# Reading an antibody interface, side chain by side chain

The target is 3-deoxy-manno-octulosonate cytidylyltransferase from Gammaproteobacteria.

Target sequence: MATLAVKIHEAKELFNPNVVKVLTDKDGYVLYFSRSVIPYDRDQFMGLKDMAKATLAEVYLRHVGIYAYRAGFIKKYVQWAPTQLENLEKLEQLRVLWNGERIHVELAKEVPAVGVDTVEDLEKCGRF

Starting antibody Fv, numbered sequentially along each chain: VH: EVTLKESGPALVKPTQTLTLTCTFSGFSKLIYSLAGGWIRQPPGKALEWLANISVFGTKYYNPSLKNRLTISKDTSKNQVVLTMTNMDPVDTATYYCARGIEPILQVWGQGTMVTVSS VL: DIQMTQSPSSLSASVGDRVTITCLASEDINDDLAWYQQKPGKAPKLLIYAADKLQSGVPSRFSGSGSGTDYTLTISSLQPEDFATYYCQQYDKTPWTFGGGTKVEIK

The two are predicted to dock like this:
């Protein structure tokens, strides 16, 4: 299963709870999705009086809610019950992680339109 | 390119049920991103959101119409389907399906005009 | 429900003019605002998302600004093809709601 992310460059985007943040490991696999700021910049954010003044490290990614998966994946997904983690975050993709399946993230320069090129880019990441 | 096309009846009698189908084209063979929504526009009036269905099958409805609406999808046919019960002349509108990176509506169908009259 | 109040309801302007359209939300929508252009007999076309992000393929004369409850669409130099009705939409909370529209006419 694969999805997209773009870099976050603005503090207002980072702190918006309707923007989904994603963390990846070194190979581009998702560690977590959250509406909270992840990772927490402990030295900067604990003392910050105005969040609009935050300076952003390069690590912050916005999840783009486009997915590609094989037909066999949907057969697995329909067997899984909703989880408390996904219900708290209101993020259905957390059910995938909860059940031990991996999601690969491809980086895009900007939020793309839904199209054939987007699907082909996800297919090229080799996660199918 | 992904394209969307609405299909359904142009004329419906009051109290009948409307069924509209949105067919997605331009996908690869992978089952992905089949999610979409429905918006209507009465002649000369503003747009009104009706319903969405997510990639994972979660359904969202406009509360003002919730008891009349059903949204579903068929991933094998690349279709999203809206059913609206108990049609009334005030429901006369152009009905659009739309898709994008939720909740942003990047791709719209051409629209289908539905007239509700005797 | 979040009410979206759009103004003006219509305007006339000359080619080359700077045009501004405003959208007022009844509560903070956290920049979760889109602008659409709709020409007669056509589907809406996305121009701006996230209050100030230009959709791919949209001319740079279009820009969005604002925060909280107050948002603005600006056309820096009006062109003949910009004759259309413009809608804002909030997508912060369901139901997602649209403004009443602004009809732009070219003199």

Every structure and binding outcome here is a computer prediction, not a measurement.

## Heavy CDR-H3 and CDR-H1

What happens with heavy p.Ile101Met? Predicted binding stays about the same, so the starting design remains the incumbent, the best so far and the base for the next mutant. In CDR-H3, heavy Ile101 rests against target Val64, Ile66 and Pro112. Methionine keeps the first two and trades Pro112 for Val111, suggesting that this nonpolar patch accepts a branched or an unbranched chain.

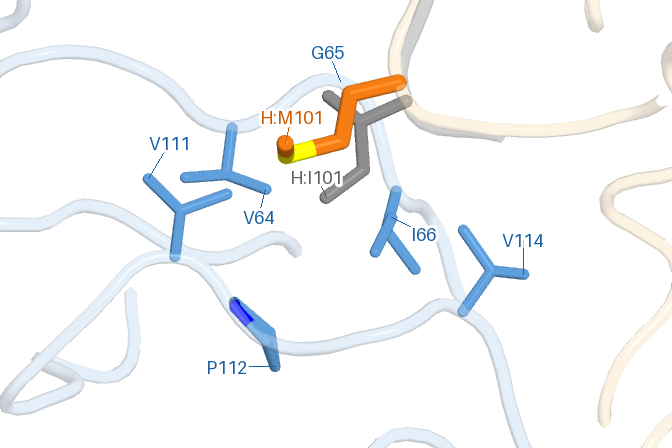
Heavy p.Ile101Met near target Val64, Ile66, Val111 and Pro112, with the old side chain gray, the new one orange and target residues blue. Each close-up shows one of several predicted models, with close polar atoms joined by dashes; the text follows the consensus of the predictions, so the two can differ.

What about heavy p.Leu30Ser + p.Tyr32Ser + p.Ile101Leu? Again predicted binding holds level, and the incumbent stays. In CDR-H1, heavy Ser30 loses leucine's contacts with target Glu123 and Phe128, while heavy Ser32 gives up target Ala68 and Val119 and only grazes Tyr69. Heavy Leu101 keeps isoleucine's partners and adds target Val111. Either the large CDR-H1 side chains contribute little, or the changes offset one another.

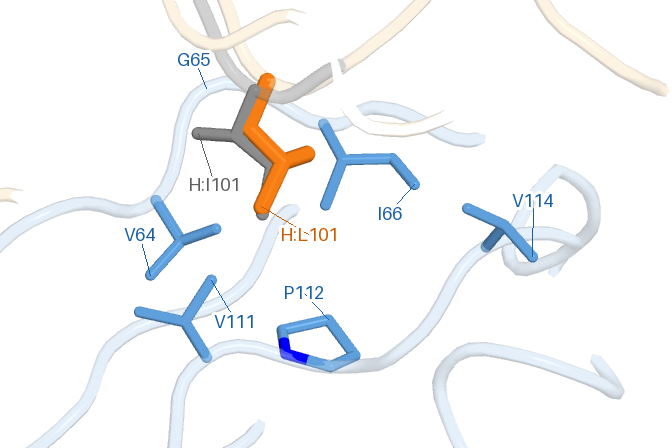
Heavy p.Ile101Leu beside target Val64, Ile66, Val111 and Pro112.

How does heavy p.Gln106Trp, in CDR-H3, fare? It is predicted to leave binding much as it was and is not kept. Glutamine's hydrogen bond to the target Pro112 backbone gives way to tryptophan's contacts with target Ile66, Val111 and Pro112. The pose shifts, bringing heavy Val107 onto target Val114 and lifting heavy Val2 off target Gly115. Gains and losses appear to cancel.

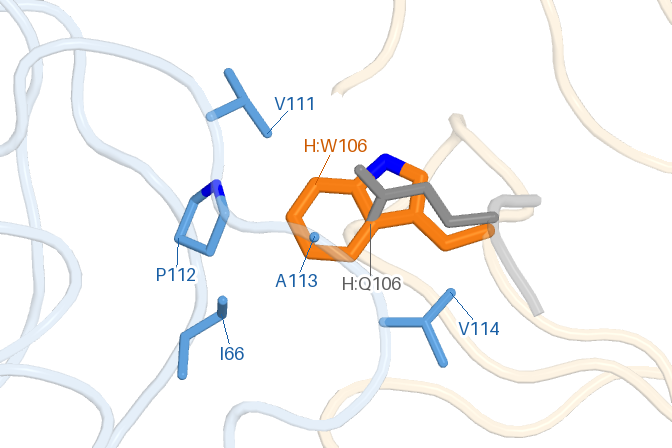
Heavy p.Gln106Trp with target Ile66, Val111, Pro112 and Val114.

And heavy p.Ile31Val, one carbon shorter? Predicted binding scarcely moves, and the incumbent stands. This CDR-H1 residue exchanges target Tyr69 and Ala71 for Ala68, Val119 and Glu123, while heavy Ile101 loses target Ile66. Different neighbours need not be better ones.

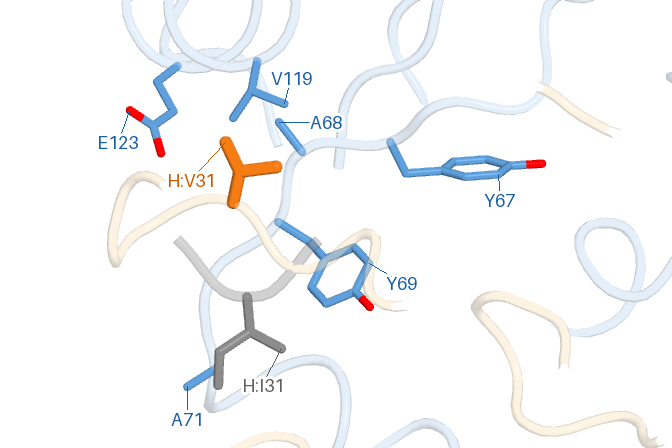
Heavy p.Ile31Val among target Ala68, Tyr69, Ala71, Val119 and Glu123.

## Heavy CDR-H2 and the surrounding loops

What does heavy p.Ser54Lys do in CDR-H2? It is predicted to strengthen binding and becomes the incumbent. Serine hydrogen-bonds to target Glu92, whereas lysine lies against it. Backbone hydrogen bonds appear from heavy Val55 to target Glu92 and from heavy Tyr32 to target Tyr69. Heavy Tyr32 also takes over target Ala71 from heavy Ile31, and light Tyr49 leaves target Val111. A positive charge may suit the nearby glutamate, but no salt bridge is modelled, so the benefit may come from how the loops settle.

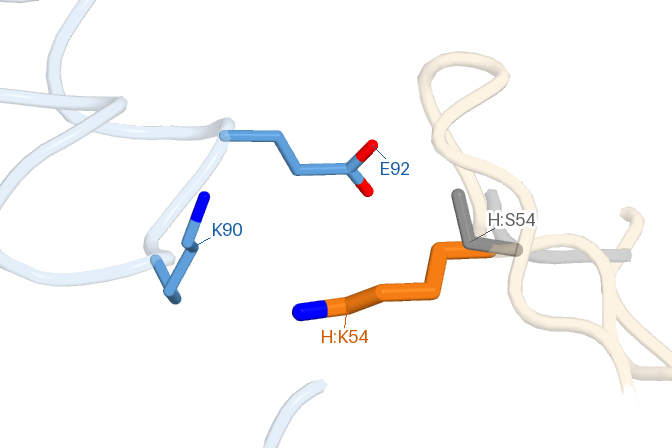
Heavy p.Ser54Lys near target Lys90 and Glu92.

Where does heavy p.Tyr32Ser + heavy p.Glu102Asp + light p.Asp32Ala lead? The combination is predicted to strengthen binding, and all three changes carry forward. Heavy Tyr32 lies against target Tyr69, Ala71 and Ile74; the smaller serine stays against Tyr69 and hydrogen-bonds to the target Tyr67 backbone. Heavy residue 102 has no steady contact in either form. Light Ala32 loses aspartate's hydrogen bonds to target Asn16 and Asn18.

Elsewhere, light Asn30 gains a backbone hydrogen bond to target Asn18, heavy Ile101 trades target Pro112 for Gly65, and light Asp31 loses its salt bridge to target Lys12. No single change can take the credit.

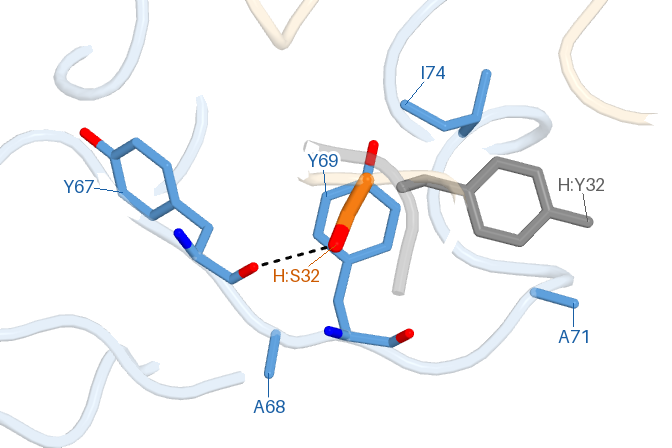
Heavy p.Tyr32Ser with target Tyr67, Tyr69, Ala71 and Ile74.

What would you expect of heavy p.Lys54Ser + light p.Lys53Asn? This mutant is predicted to weaken binding and is dropped. Heavy Lys54 only brushes target Lys90 and Glu92. Serine restores a hydrogen bond to that glutamate, and heavy Thr58 and Tyr60 gain contacts with it, but heavy Val55 and Phe56 lose their backbone bonds to it. In CDR-L2, neutral light Asn53 forfeits a salt bridge to target Glu10. Either change could be responsible.

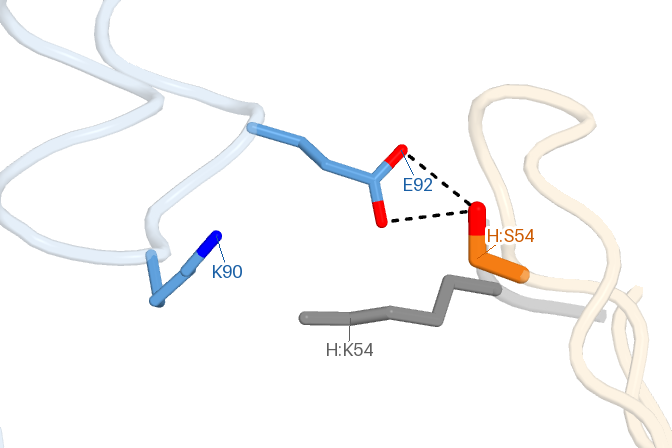
Heavy p.Lys54Ser beside target Lys90 and Glu92.

What follows from adding a hydroxyl with heavy p.Phe56Tyr? Binding is predicted to weaken sharply, so phenylalanine stays. Heavy Phe56 nestles among target Met1, Tyr67, Tyr69, Phe73, Tyr77, Glu92 and Gln93, with a backbone hydrogen bond to Glu92. The mutant cannot be placed reliably, so its contacts are unknown. Plausibly, this largely aromatic pocket accommodates an extra polar group poorly.

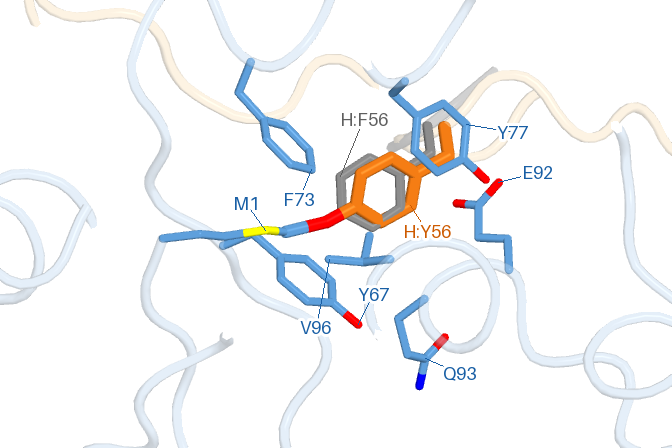
Heavy p.Phe56Tyr with target Met1, Tyr67, Phe73, Tyr77 and Glu92.

How about heavy p.Ser32Val + p.Phe56Asn + p.Ile101Met? These changes are predicted to weaken binding greatly, and none is kept. No dependable pose emerges, leaving only chemistry to reason from. Valine lacks the hydroxyl that bonds to target Tyr67, and asparagine offers no ring to the aromatic pocket. Methionine at heavy 101 is neutral in the starting design, which casts suspicion on the other two without separating them.

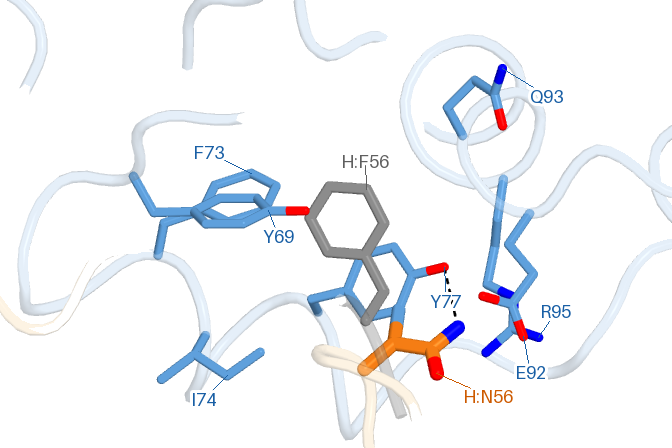
Heavy p.Phe56Asn with target Tyr69, Phe73, Ile74, Tyr77 and Glu92.

## Heavy CDR-H3, its neighbours and the light loops

What comes of heavy p.Pro103Asp? It is predicted to strengthen binding and joins the incumbent. Neither residue makes steady contact with the target. Next door, however, heavy Asp102 gains a hydrogen bond to the target Gly65 backbone, while heavy Ile101 loses target Val64. Proline restricts a backbone, so replacing it may let CDR-H3 present Asp102 more favorably.

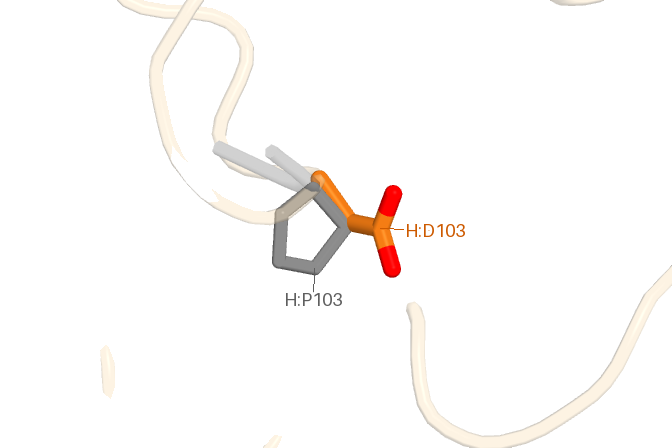
Heavy p.Pro103Asp, with no target residue close enough to be drawn.

How does heavy p.Ser32Gly + light p.Asp52Lys compare? Predicted binding is essentially unchanged, and the incumbent remains. Glycine loses serine's bond to target Tyr67 and its contacts with Ala68 and Tyr69, but forms a backbone hydrogen bond to Tyr69. The charge reversal in CDR-L2 breaks a salt bridge to target Lys12, which light Asp31 picks up. Light Lys53 pairs with target Glu13 but also nears the like charge of target Arg62. The charges seem to regroup with little net effect.

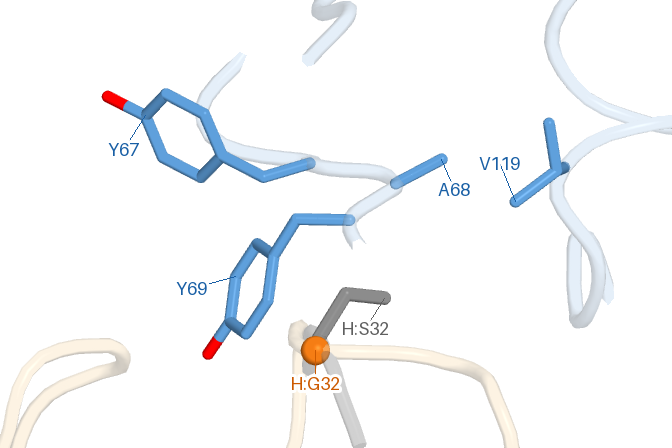
Heavy p.Ser32Gly near target Tyr67, Ala68, Tyr69 and Val119.

And heavy p.Ser32Gly + p.Phe56Gln + p.Ile101Val? Binding is predicted to weaken, so the mutant is set aside. Heavy Val101 keeps isoleucine's contacts with target Gly65 and Ile66, while heavy Gly32 loses the bond to target Tyr67 and merely skims Tyr69 and Ile74. Heavy Gln56 hydrogen-bonds to target Tyr69 and makes backbone bonds to Tyr77, Glu92 and Arg95, but loses target Met1, Tyr67, Phe73 and Gln93. Polar bonds apparently fail to replace the buried ring, though the other changes may contribute.

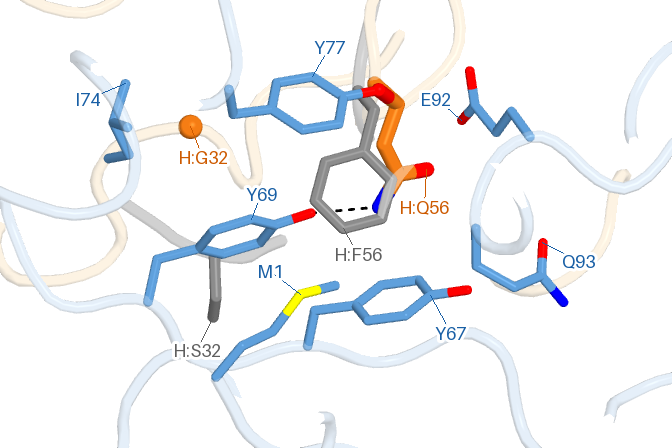
Heavy p.Phe56Gln + p.Ser32Gly among target Met1, Tyr67, Tyr69, Tyr77 and Glu92.

What is the effect of heavy p.Arg99His + light p.Asn30Tyr? The pair is predicted to strengthen binding, giving a new incumbent. In CDR-H3, heavy Arg99 has no steady partner, and histidine just reaches target Val114. In CDR-L1, light Tyr30 keeps asparagine's backbone bond to target Asn16 and its contact with Pro17, a residue that aromatic rings often suit. The backbone bond to target Asn18 passes to light Ile29.

Meanwhile heavy Ile31 gains target Ala68, heavy Phe56 gains target Ile74, and heavy Ser32 loses its bond to target Tyr67. These scattered adjustments do not reveal which change matters.

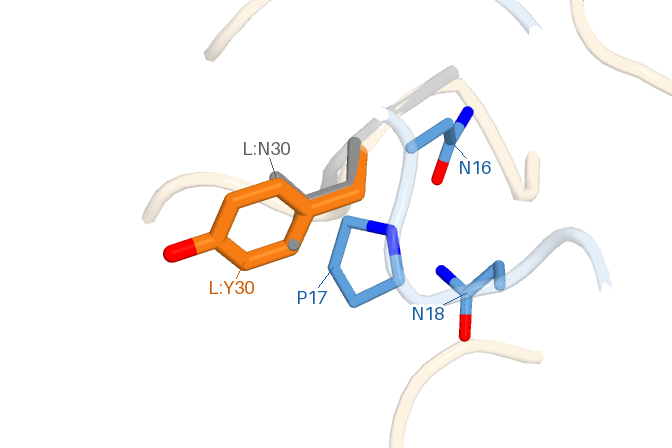
Light p.Asn30Tyr beside target Asn16, Pro17 and Asn18.

## Around target Tyr67 and Tyr69

What do you make of heavy p.Ser33Tyr + light p.Asp52Met? The prediction is for similar binding, and neither change is adopted. In CDR-H1, serine's hydrogen bond to the target Tyr67 backbone is replaced by tyrosine's contacts with target Ile66 and Val119. Light Met52 loses the salt bridge to target Lys12, light Lys53 approaches target Arg62, and heavy Phe56 loses target Ile74. The added nonpolar contact may balance these costs.

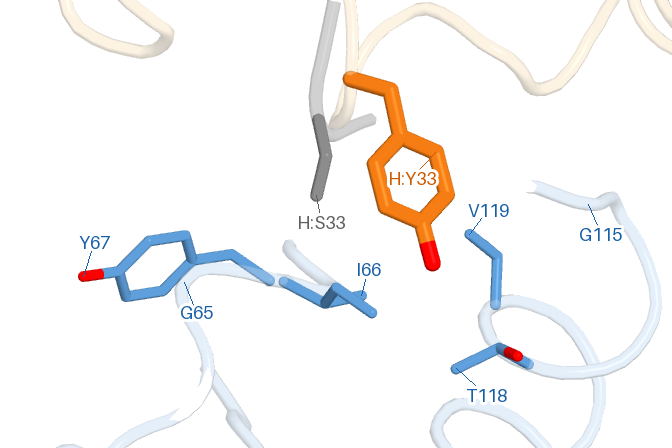
Heavy p.Ser33Tyr with target Ile66, Tyr67 and Val119.

Where does heavy p.Phe56Tyr + p.Asp102Ala land? It is predicted to weaken binding severely and is discarded. Heavy Tyr56 occupies the pocket but loses target Phe73 and Ile74 while reaching Val96. Heavy Ala102 cannot make aspartate's hydrogen bond to target Gly65, although heavy Ile101 regains target Val64. Tyrosine's earlier result on its own makes it the likelier culprit, and the cost of alanine remains unresolved.

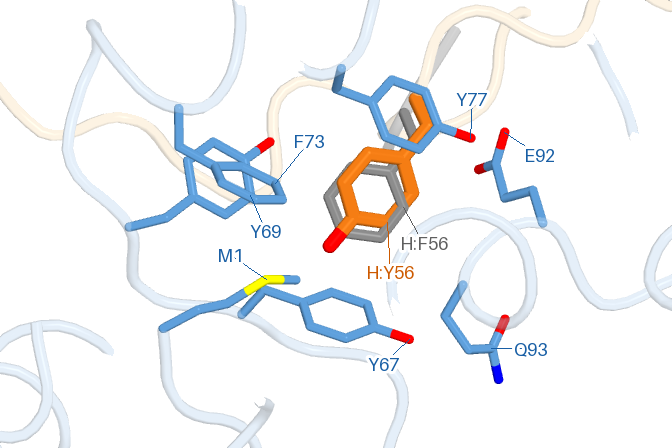
Heavy p.Phe56Tyr among target Met1, Tyr67, Tyr69, Phe73 and Tyr77.

What happens with heavy p.Leu30Tyr in CDR-H1? Predicted binding is about level, so leucine stays. Heavy Leu30 shares a backbone-to-backbone hydrogen bond with target Tyr69, whereas tyrosine makes only glancing contact with target Tyr69 and Glu123. The contacts do not explain why losing that bond costs so little.

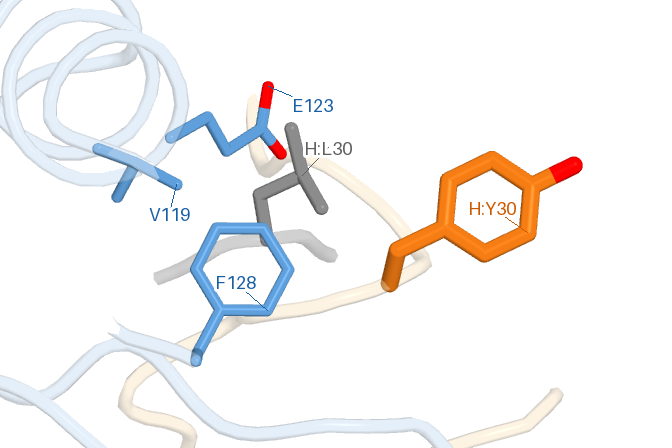
Heavy p.Leu30Tyr near target Val119, Glu123 and Phe128.

## The whole interface

The best design in the series carries heavy p.Tyr32Ser + p.Ser54Lys + p.Arg99His + p.Glu102Asp + p.Pro103Asp and light p.Asn30Tyr + p.Asp32Ala. Together they are predicted to strengthen binding greatly over the start, with a confidently modelled interface.

Final sequence: VH: EVTLKESGPALVKPTQTLTLTCTFSGFSKLISSLAGGWIRQPPGKALEWLANIKVFGTKYYNPSLKNRLTISKDTSKNQVVLTMTNMDPVDTATYYCAHGIDDILQVWGQGTMVTVSS VL: DIQMTQSPSSLSASVGDRVTITCLASEDIYDALAWYQQKPGKAPKLLIYAADKLQSGVPSRFSGSGSGTDYTLTISSLQPEDFATYYCQQYDKTPWTFGGGTKVEIK

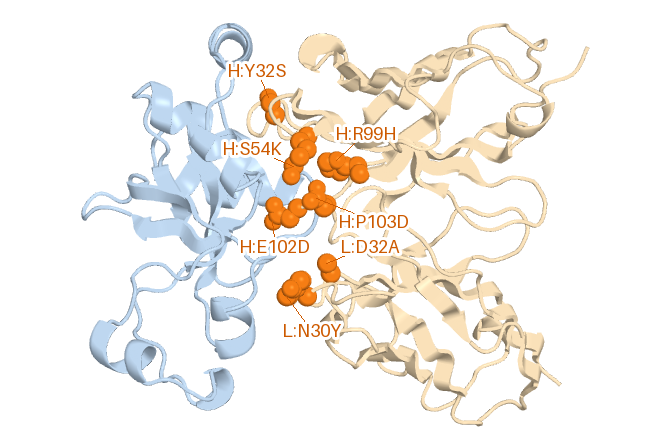
The final complex, with the target pale blue, the binder pale orange and side chains that differ from the start as orange spheres.

So what does this target want? Above all, the predictions favor phenylalanine at heavy 56, in the pocket lined by target Tyr67, Tyr69, Phe73 and Tyr77, with the surrounding CDR-H2 backbone bonded to target Glu92. They also favor lysine at heavy 54 and aspartate over proline at heavy 103, both apparently acting through their neighbours.

In the favored design, small heavy Ser32 and Ser33 hydrogen-bond to target Tyr69 and Tyr67, an aliphatic chain at heavy 101 covers target Ile66, and heavy Asp102 reaches the target Gly65 backbone. Light Tyr30 rests on target Pro17, while light Asp52 and Lys53 pair with target Lys12 and Glu13.

The predictions leave latitude at heavy 30, 31 and 101. They disfavor every mutant that puts tyrosine, asparagine or glutamine at heavy 56, so the main thing to avoid is a polar group in that pocket.